# Mutations in a nanobody designed against a DUF192 domain-containing protein

The target is a DUF192 domain-containing protein from a Bacillota bacterium.

Target sequence: MQILNATKGTCLGTEIRIADTFLLRLKGLLGAAELCRGEGLLLIPCSMVHGFGMRIAVEVLYLDQSNRVMKIHELVPGRCGPYVAGARWVLELPIGTVSHSCTELGDLLLSTRT

Starting nanobody (VHH), numbered sequentially along the chain: QVQLQESGGGLVQAGGSLRLSCAASGSTISGYFVGWYRQAPGKQREFVAISKGGETYYAGSVKGRFTISRDNAKNTVYLQMNSLEPEDTAVYYCNVQVGIDAYWGQGTQVTVSA

The two are predicted to dock like this:
């Protein structure tokens, strides 16, 4: 799955995996040693994430029902991310992706398969 | 290494039409996100229209009036702008997403007079 920041005309990732089952969402990035540029995880439905069992920090985007960025958070191993009321899904990305894509609150994201 | 050249901008009366063109070189645009963005004086750049794989997306302010299209044989993207209004006055930019990289043209001025 590819995810585009439509507002900025930039790419967030080209190899985004989907966690759309309870077990996939619970697993998240558990035990992952790295998350490469262009990779990421989209959790659907989701409004909170945790870093327990993670080995790496990630950037987290919370998205509303209109696919707009509600919150940007850095999730470190062993911590919980905030609960964001109204978030419909969450996108986990490599550190540096937000700055490289110029992503800001309110930006519209688009997704497409390949 | 993708280069984009916009053309077709100019001065037009309200209610008029213009067709913008964006010629791409250095890579085919087939299979990639292509789009048009605009920036009015004192405003942030905003998306206008995006196309990939036969799917099109429009900003609400231009839906029904503007049409994005492409000619892959000519490696060119078009924006047909109808029923132009003074608030459509802006510099219009072509955008192409190749992998995780975004490419931009230099922009073409569109001015809509009352």
């Amino acid at each position: 799955m590819q995810i585009l920041n439509a507002t900025k005309g930039t790419c967030l990732g080209t190899e985004i995996r989907i966690a759309d089952t309870f077990l996939l969402r619970l697993k998240g990035l558990l035990g992952a040693a790295e998350l490469c540029r262009g990779e990421g995880l989209l959790l659907i439905p989701c409004s909170m994430v945790h870093g327990f069992g993670m080995r790496i920090a990630v950037e987290v985007l919370y998205l509303d029902q209109s696919n707009r960025v509600m919150k940007i958070h850095e999730l470190v191993p062993g911590r919980c991310g905030p609960y964001v009321a109204g978030a419909r899904w969450v996108l986990e990305l490599p550190i540096g992706t937000v700055s490289h894509s110029c992503t800001e609150l309110g930006d519209l994201l688009l997704s497409t398969r390949t | 290494q993708v280069q984009l050249q916009e053309s077709g901008g100019g001065l037009v009366q309200a209610g008029g039409s213009l067709r913008l063109s964006c010629a791409a070189s250095g890579s085919t645009i087939s299979g990639y996100f292509v789009g048009w963005y605009r920036q009015a004086p004192g405003k942030q750049r905003e998306f206008v229209a995006i196309s990939k794989g036969g799917e099109t997306y429009y900003a609400g302010s231009v839906k029904g009036r503007f049409t994005i299209s492409r000619d892959n044989a000519k490696n060119t993207v078009y924006l047909q702008m109808n029923s132009l209004e003074p608030e459509d006055t802006a510099v219009y930019y072509c955008n192409v997403q190749v992998g995780i990289d975004a490419y931009w043209g230099q922009g073409t001025q569109v001015t809509v007079s009352a």

All structures and binding outcomes described here are predicted by computer rather than measured.

## Step 1: F33W

F33W enlarges a CDR1 residue that rests against target Q2, L4 and T112. Predicted binding is essentially unchanged, and the starting nanobody remains the working design. The modelled pose shifts, however, and W33 lies against target L108 instead. The larger ring may not fit the original site.

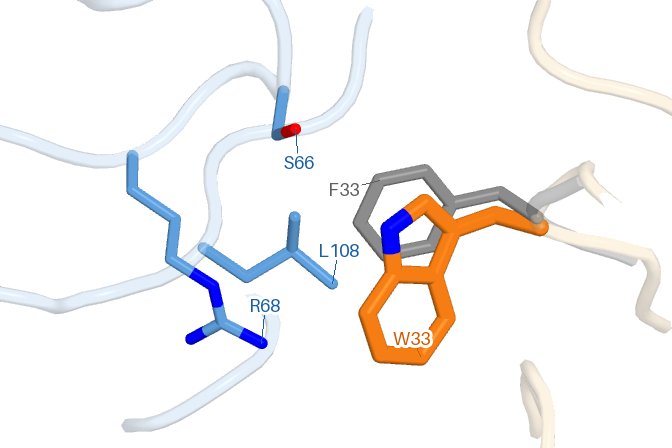
F33W near target S66, R68 and L108, with the old binder laid onto the new pose (old side chain gray, new orange, target residues blue). Each close-up shows one of several predicted models, with close polar atoms joined by dashes; the discussion ignores those that don't recur across predictions.

## Step 2: F33E

F33E puts a carboxylate in place of the same ring beside target Q2, L4 and T112. The modelled interaction gets much weaker, and the mutation is dropped. No reliable pose emerges. A charged group is probably a poor substitute for a ring covering the nonpolar side chain of target L4.

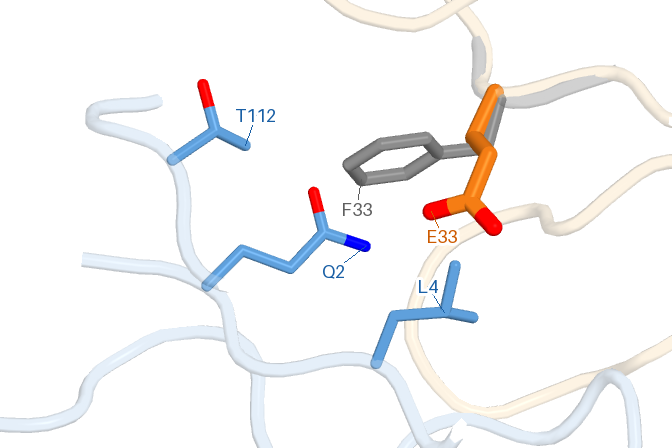
F33E laid onto the earlier design's pose, with target Q2, L4 and T112.

## Step 3: A102F

A102F adds a ring in CDR3, where the alanine only grazes target G9 and T10. The variant ranks far worse and is discarded. It cannot be placed on the target with confidence, possibly because there is too little room so near the target strand.

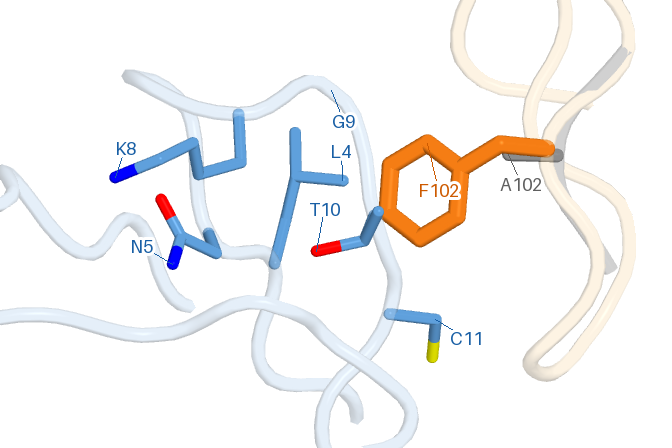
A102F laid onto the earlier design's pose, with target L4, N5, K8, G9, T10 and C11.

## Step 4: F33M

F33M exchanges the ring touching target Q2, L4 and T112 for a flexible, nonpolar chain. This is predicted to weaken binding, so F33 stays. The pose is again uncertain. Since tryptophan holds its rank while methionine and glutamate do not, a flat aromatic surface may matter beyond hydrophobicity alone.

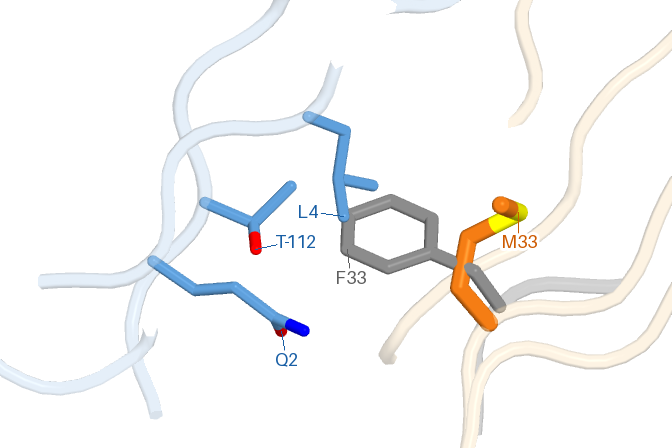
F33M with target Q2, L4 and T112.

## Step 5: K52E

K52E reverses the charge of a CDR2 residue lying against target T112. The variant ranks about the same, and K52 is retained. E52 keeps the contact with T112, suggesting that the sign of the charge matters little here.

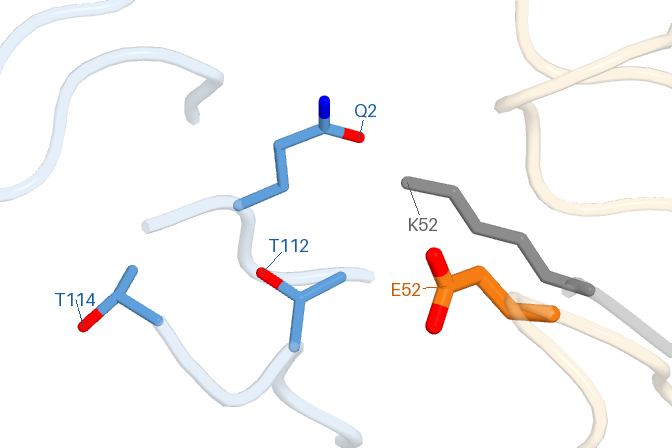
K52E with target Q2, T112 and T114.

## Step 6: G99D

G99D gives a side chain to a CDR3 glycine that brushes target Q2, C11 and T14. Predicted binding is improved, and this variant becomes the working design. D99 itself makes only slight contact with target C11 and T14. Nearby, binder Q97 gains packing against target C11, while binder I100 loses target T14. The benefit may come from a small rearrangement of the loop.

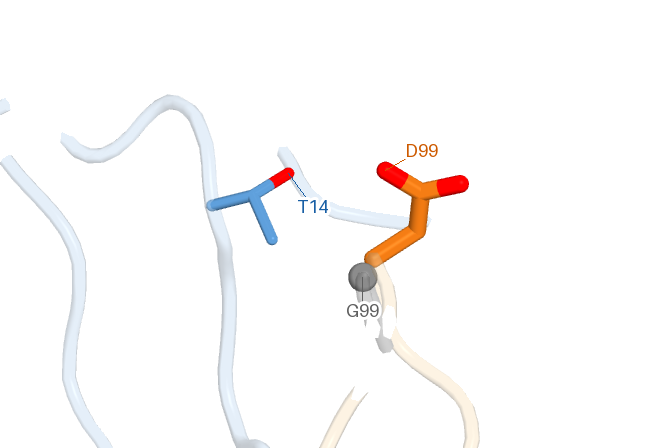
G99D with target T14.

## Step 7: Q97I + D99G + D101R

Q97I + D99G + D101R alters CDR3. Beforehand, Q97 hydrogen-bonds to the backbone of target G9, T10 and C11 and leans on the latter two. D99 grazes target C11 and T14, and D101 forms a salt bridge with target R37. The modelled interaction gets stronger, and all three mutations are carried forward.

I97 fits against target L4, G9 and T10, the restored G99 backbone hydrogen-bonds to target Q2, and R101 has no lasting partner. Binder Y37 gains contact with target K8, while binder F33 loses target T112 and binder K52 loses a hydrogen bond to target Q2. Nonpolar packing at 97 may outweigh the lost polar contacts, but this step cannot separate the mutations.

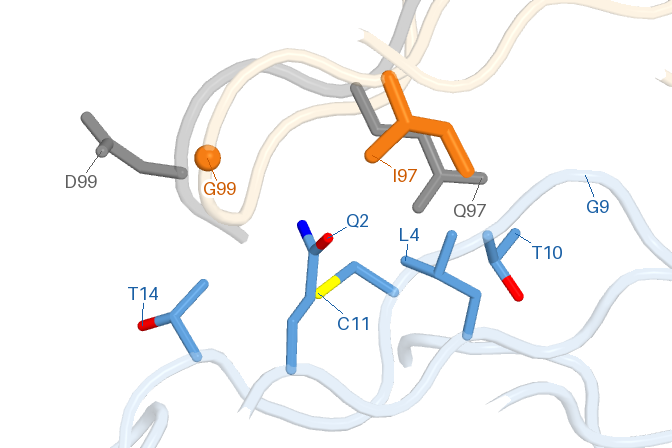
Q97I and D99G with target Q2, L4, G9, T10, C11 and T14.

## Step 8: N95S + I97T + A102V

N95S + I97T + A102V changes the binder around target G9. N95 touches that glycine and hydrogen-bonds to its backbone, I97 covers target L4, G9 and T10, and A102 sits lightly beside G9 and T10. The combination is predicted to diminish binding sharply and is not kept.

S95 makes no persistent contact and T97 only skims target Q2, L4 and C11, although V102 settles against target G9 and T10. Binder F33 regains target Q2 and T112, and binder Y37 loses target K8. The lost hydrogen bond and thinner packing at 97 are both plausible causes, and crowding by valine cannot be excluded.

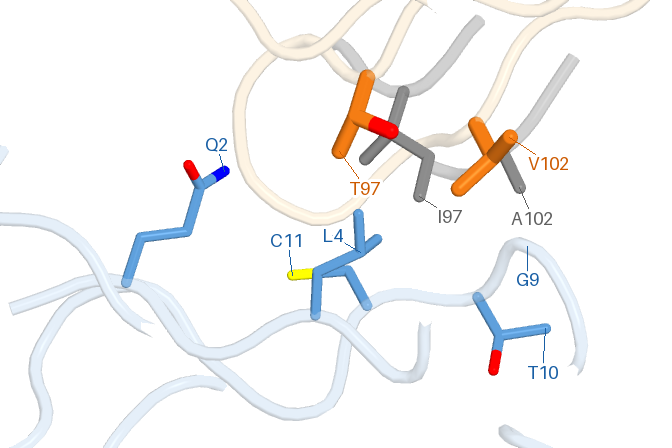
I97T and A102V with target Q2, L4, G9, T10 and C11.

## Step 9: I97G

I97G removes the side chain that covers target L4, G9 and T10. Predicted binding is greatly reduced, so I97 stays. G97 has no stable contact with the target. This single mutation points to the isoleucine as a main support of the interface, although added loop flexibility could also contribute.

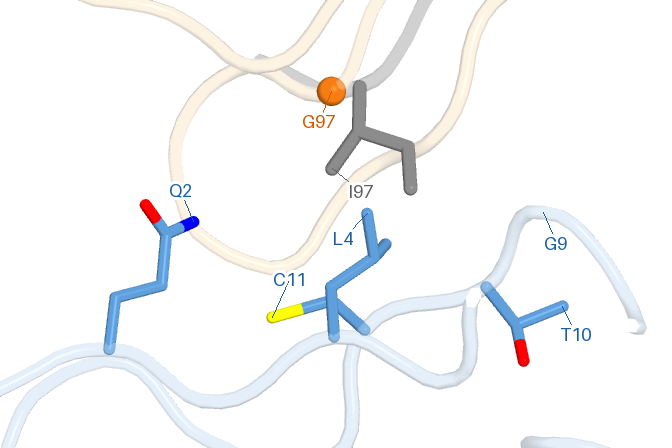
I97G with target Q2, L4, G9, T10 and C11.

## Step 10: A102S

A102S adds a hydroxyl to the alanine at the edge of target G9 and T10. The ranking hardly moves, and the working design keeps A102. S102 hydrogen-bonds to the backbone of G9 and touches T10. The new bond may only repay the cost of taking the hydroxyl out of water.

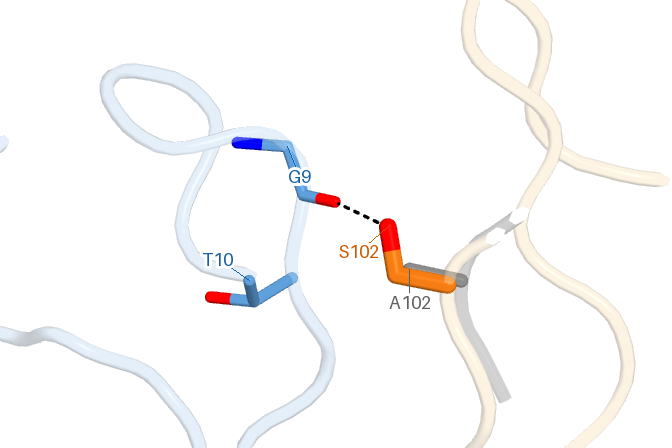
A102S with target G9 and T10.

## Step 11: K52L + G54E + A102S

K52L + G54E + A102S combines two CDR2 mutations with the serine just tested. K52 contacts target T112, G54 has no regular partner, and A102 grazes target G9 and T10. The set is predicted to strengthen binding and enters the working design.

L52 reaches target L4 and L110, E54 remains free of the target, and S102 again bonds to the backbone of target G9. Because A102S alone made little difference, the nonpolar contact between leucines is the likeliest explanation, though neither CDR2 mutation is tested by itself.

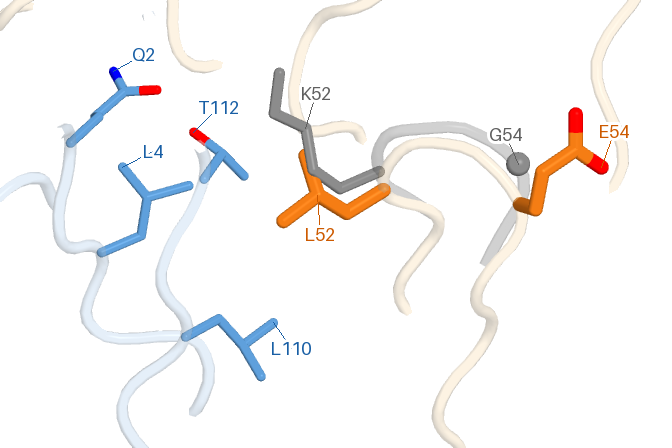
K52L and G54E with target Q2, L4, L110 and T112.

## Step 12: R101P

R101P replaces a CDR3 arginine that has no consistent target contact. The modelled interaction gets weaker, and R101 is retained. P101 does not engage the target either, but neighbouring I100 loses its contact with target C11. Proline restricts the backbone and may thereby pull that neighbour out of position.

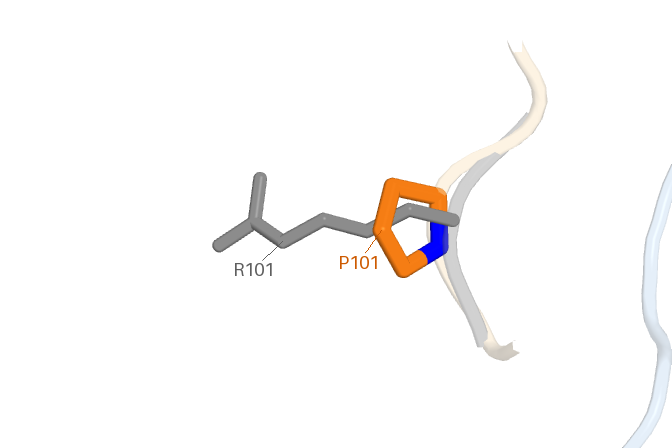
R101P, with no target residue close enough to be drawn.

## Step 13: Y57F

Y57F removes the hydroxyl from a CDR2 ring resting on target L110. Predicted binding stays about level, so the working design keeps Y57. F57 makes the same contact, which suggests that the ring supplies the interaction and the hydroxyl adds little.

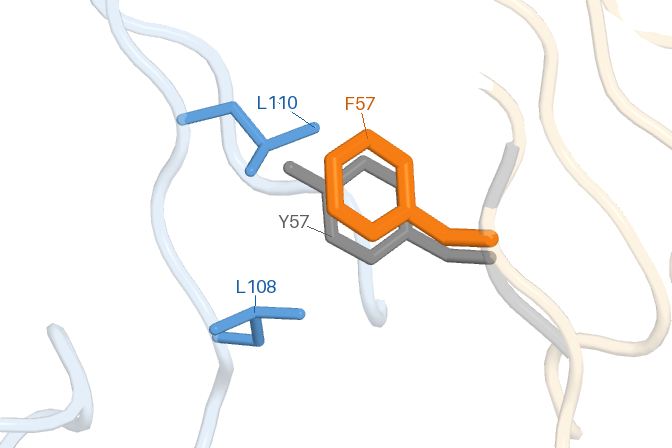
Y57F with target L108 and L110.

## Step 14: F33L + I50W + I97L

F33L + I50W + I97L reshapes a group of nonpolar residues. At this point F33 touches target L4 and A6, I50 touches A6, and I97 lies over L4, G9 and T10. The variant ranks much worse and is set aside. Its pose is too uncertain to assign contacts. Loss of the ring at 33, excess bulk at 50 or altered branching at 97 could each be responsible.

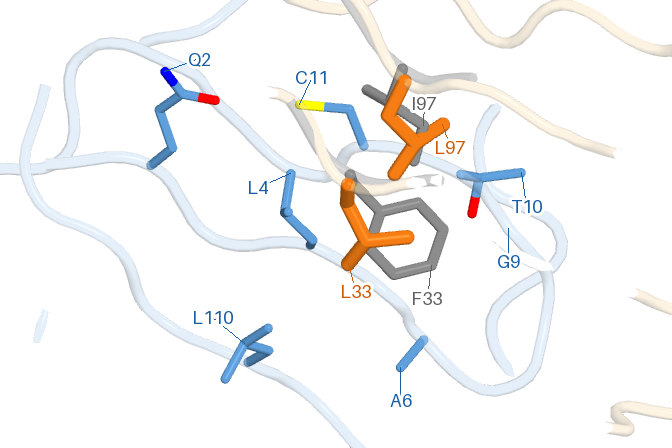
I97L and F33L with target Q2, L4, A6, G9, T10, C11 and L110.

## Step 15: I50A

I50A shortens the CDR2 side chain that meets target A6. The mutation is predicted to boost binding and is carried forward. A50 makes no sustained contact itself, but binder F33 now reaches target L110. Removing bulk may let the aromatic ring settle more fully onto the target's nonpolar surface.

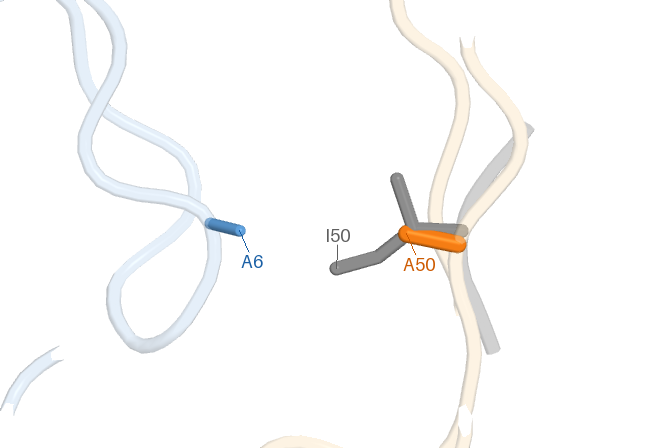
I50A with target A6.

## Step 16: I97Q

I97Q restores the starting glutamine in place of the isoleucine over target L4, G9 and T10. The modelled interaction becomes far weaker, and the reversion is rejected. Q97 touches target L4 and T10 and hydrogen-bonds to the backbone of G9 and C11. Binder L52 gains target T112, while binder I100 loses target C11. The hydrogen bonds apparently cannot replace the fit of isoleucine, supporting a role for Q97I in step 7.

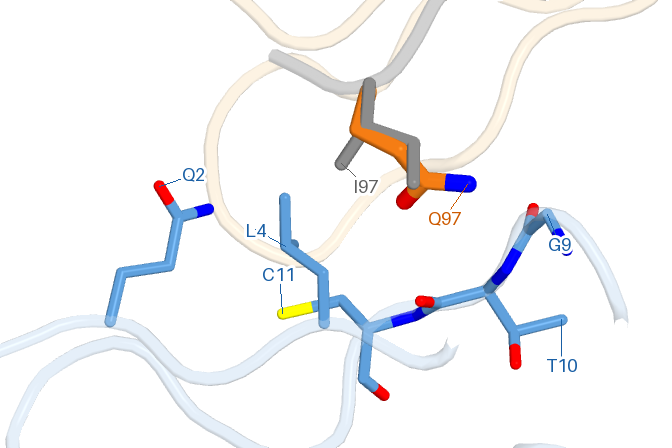
I97Q with target Q2, L4, G9, T10 and C11.

## Step 17: I97N

I97N places a shorter amide where isoleucine meets target L4, G9 and T10. Predicted binding falls steeply, and I97 again stays. N97 touches target L4 and T10 and bonds to the G9 backbone. Binder L52 and I100 gain target T112 and R37, respectively, and binder F47 loses target T7. Both amide lengths fare poorly, implying that the site prefers a nonpolar group.

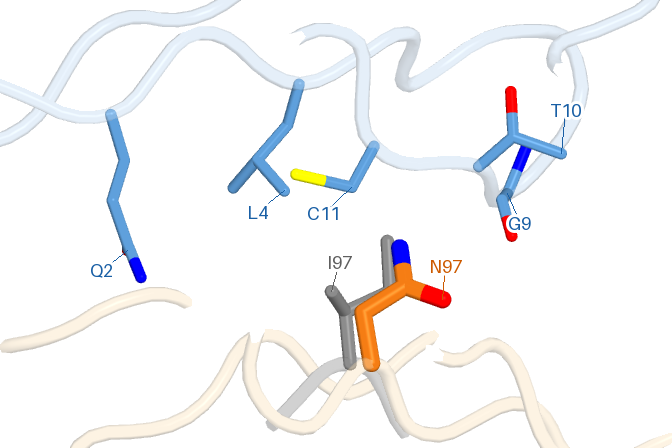
I97N with target Q2, L4, G9, T10 and C11.

## Step 18: S102G

S102G removes the side chain that hydrogen-bonds to the backbone of target G9. Predicted binding is about the same, and S102 is kept. G102 only brushes G9. As in step 10, the hydrogen bond appears to contribute little.

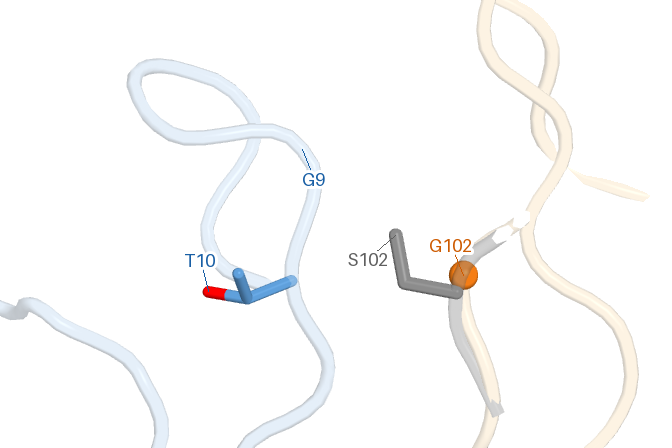
S102G with target G9 and T10.

## Final design

The best design is the one reached in step 15, which differs from the start by I50A + K52L + G54E + Q97I + D101R + A102S. It ranks far better than the starting nanobody, and its interface is predicted with confidence.

Final sequence: QVQLQESGGGLVQAGGSLRLSCAASGSTISGYFVGWYRQAPGKQREFVAASLGEETYYAGSVKGRFTISRDNAKNTVYLQMNSLEPEDTAVYYCNVIVGIRSYWGQGTQVTVSA

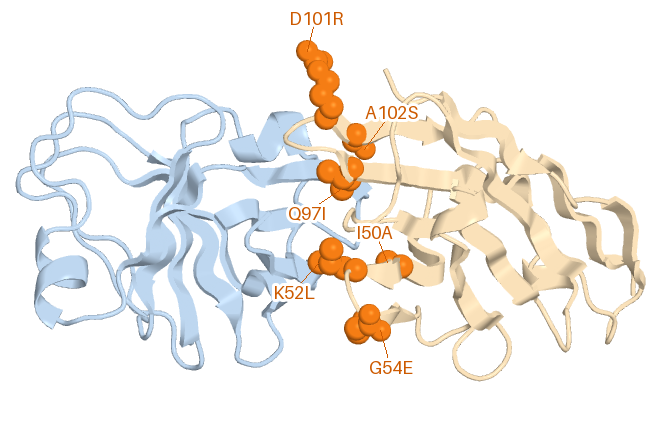
The whole final complex, with the target in pale blue, the binder in pale orange and side chains that differ from the start as orange spheres.

## What the predictions favor against this target

The predictions favor nonpolar coverage of target L4 and L110, alongside contacts with the stretch from target A6 to T10. The clearest preference is for isoleucine at binder position 97, over target L4, G9 and T10. Binder position 33 favors an aromatic ring, with phenylalanine covering target L4, A6 and L110, whereas tryptophan changes the pose. Alanine is preferred to isoleucine at 50, probably to leave room for that ring. Leucine at 52 and either tyrosine or phenylalanine at 57 complete the cover of target L110.

Binder Y37 and N95 hydrogen-bond to the target backbone at G9, and Y37 also does so at A6. Binder F47 rests on target T7 and W104 on target G9, while the G99 backbone bonds to target Q2 and I100 lies along target C11, G13 and T14. These contacts are reasonable to preserve, although their individual worth is not established. Binder position 102 accepts small residues, with glycine, alanine and serine performing similarly.

The models disfavor glycine or amide side chains at binder position 97, glutamate or methionine at 33, phenylalanine at 102 and proline at 101. Overall, a close nonpolar fit is predicted to matter more on this surface than additional hydrogen bonds.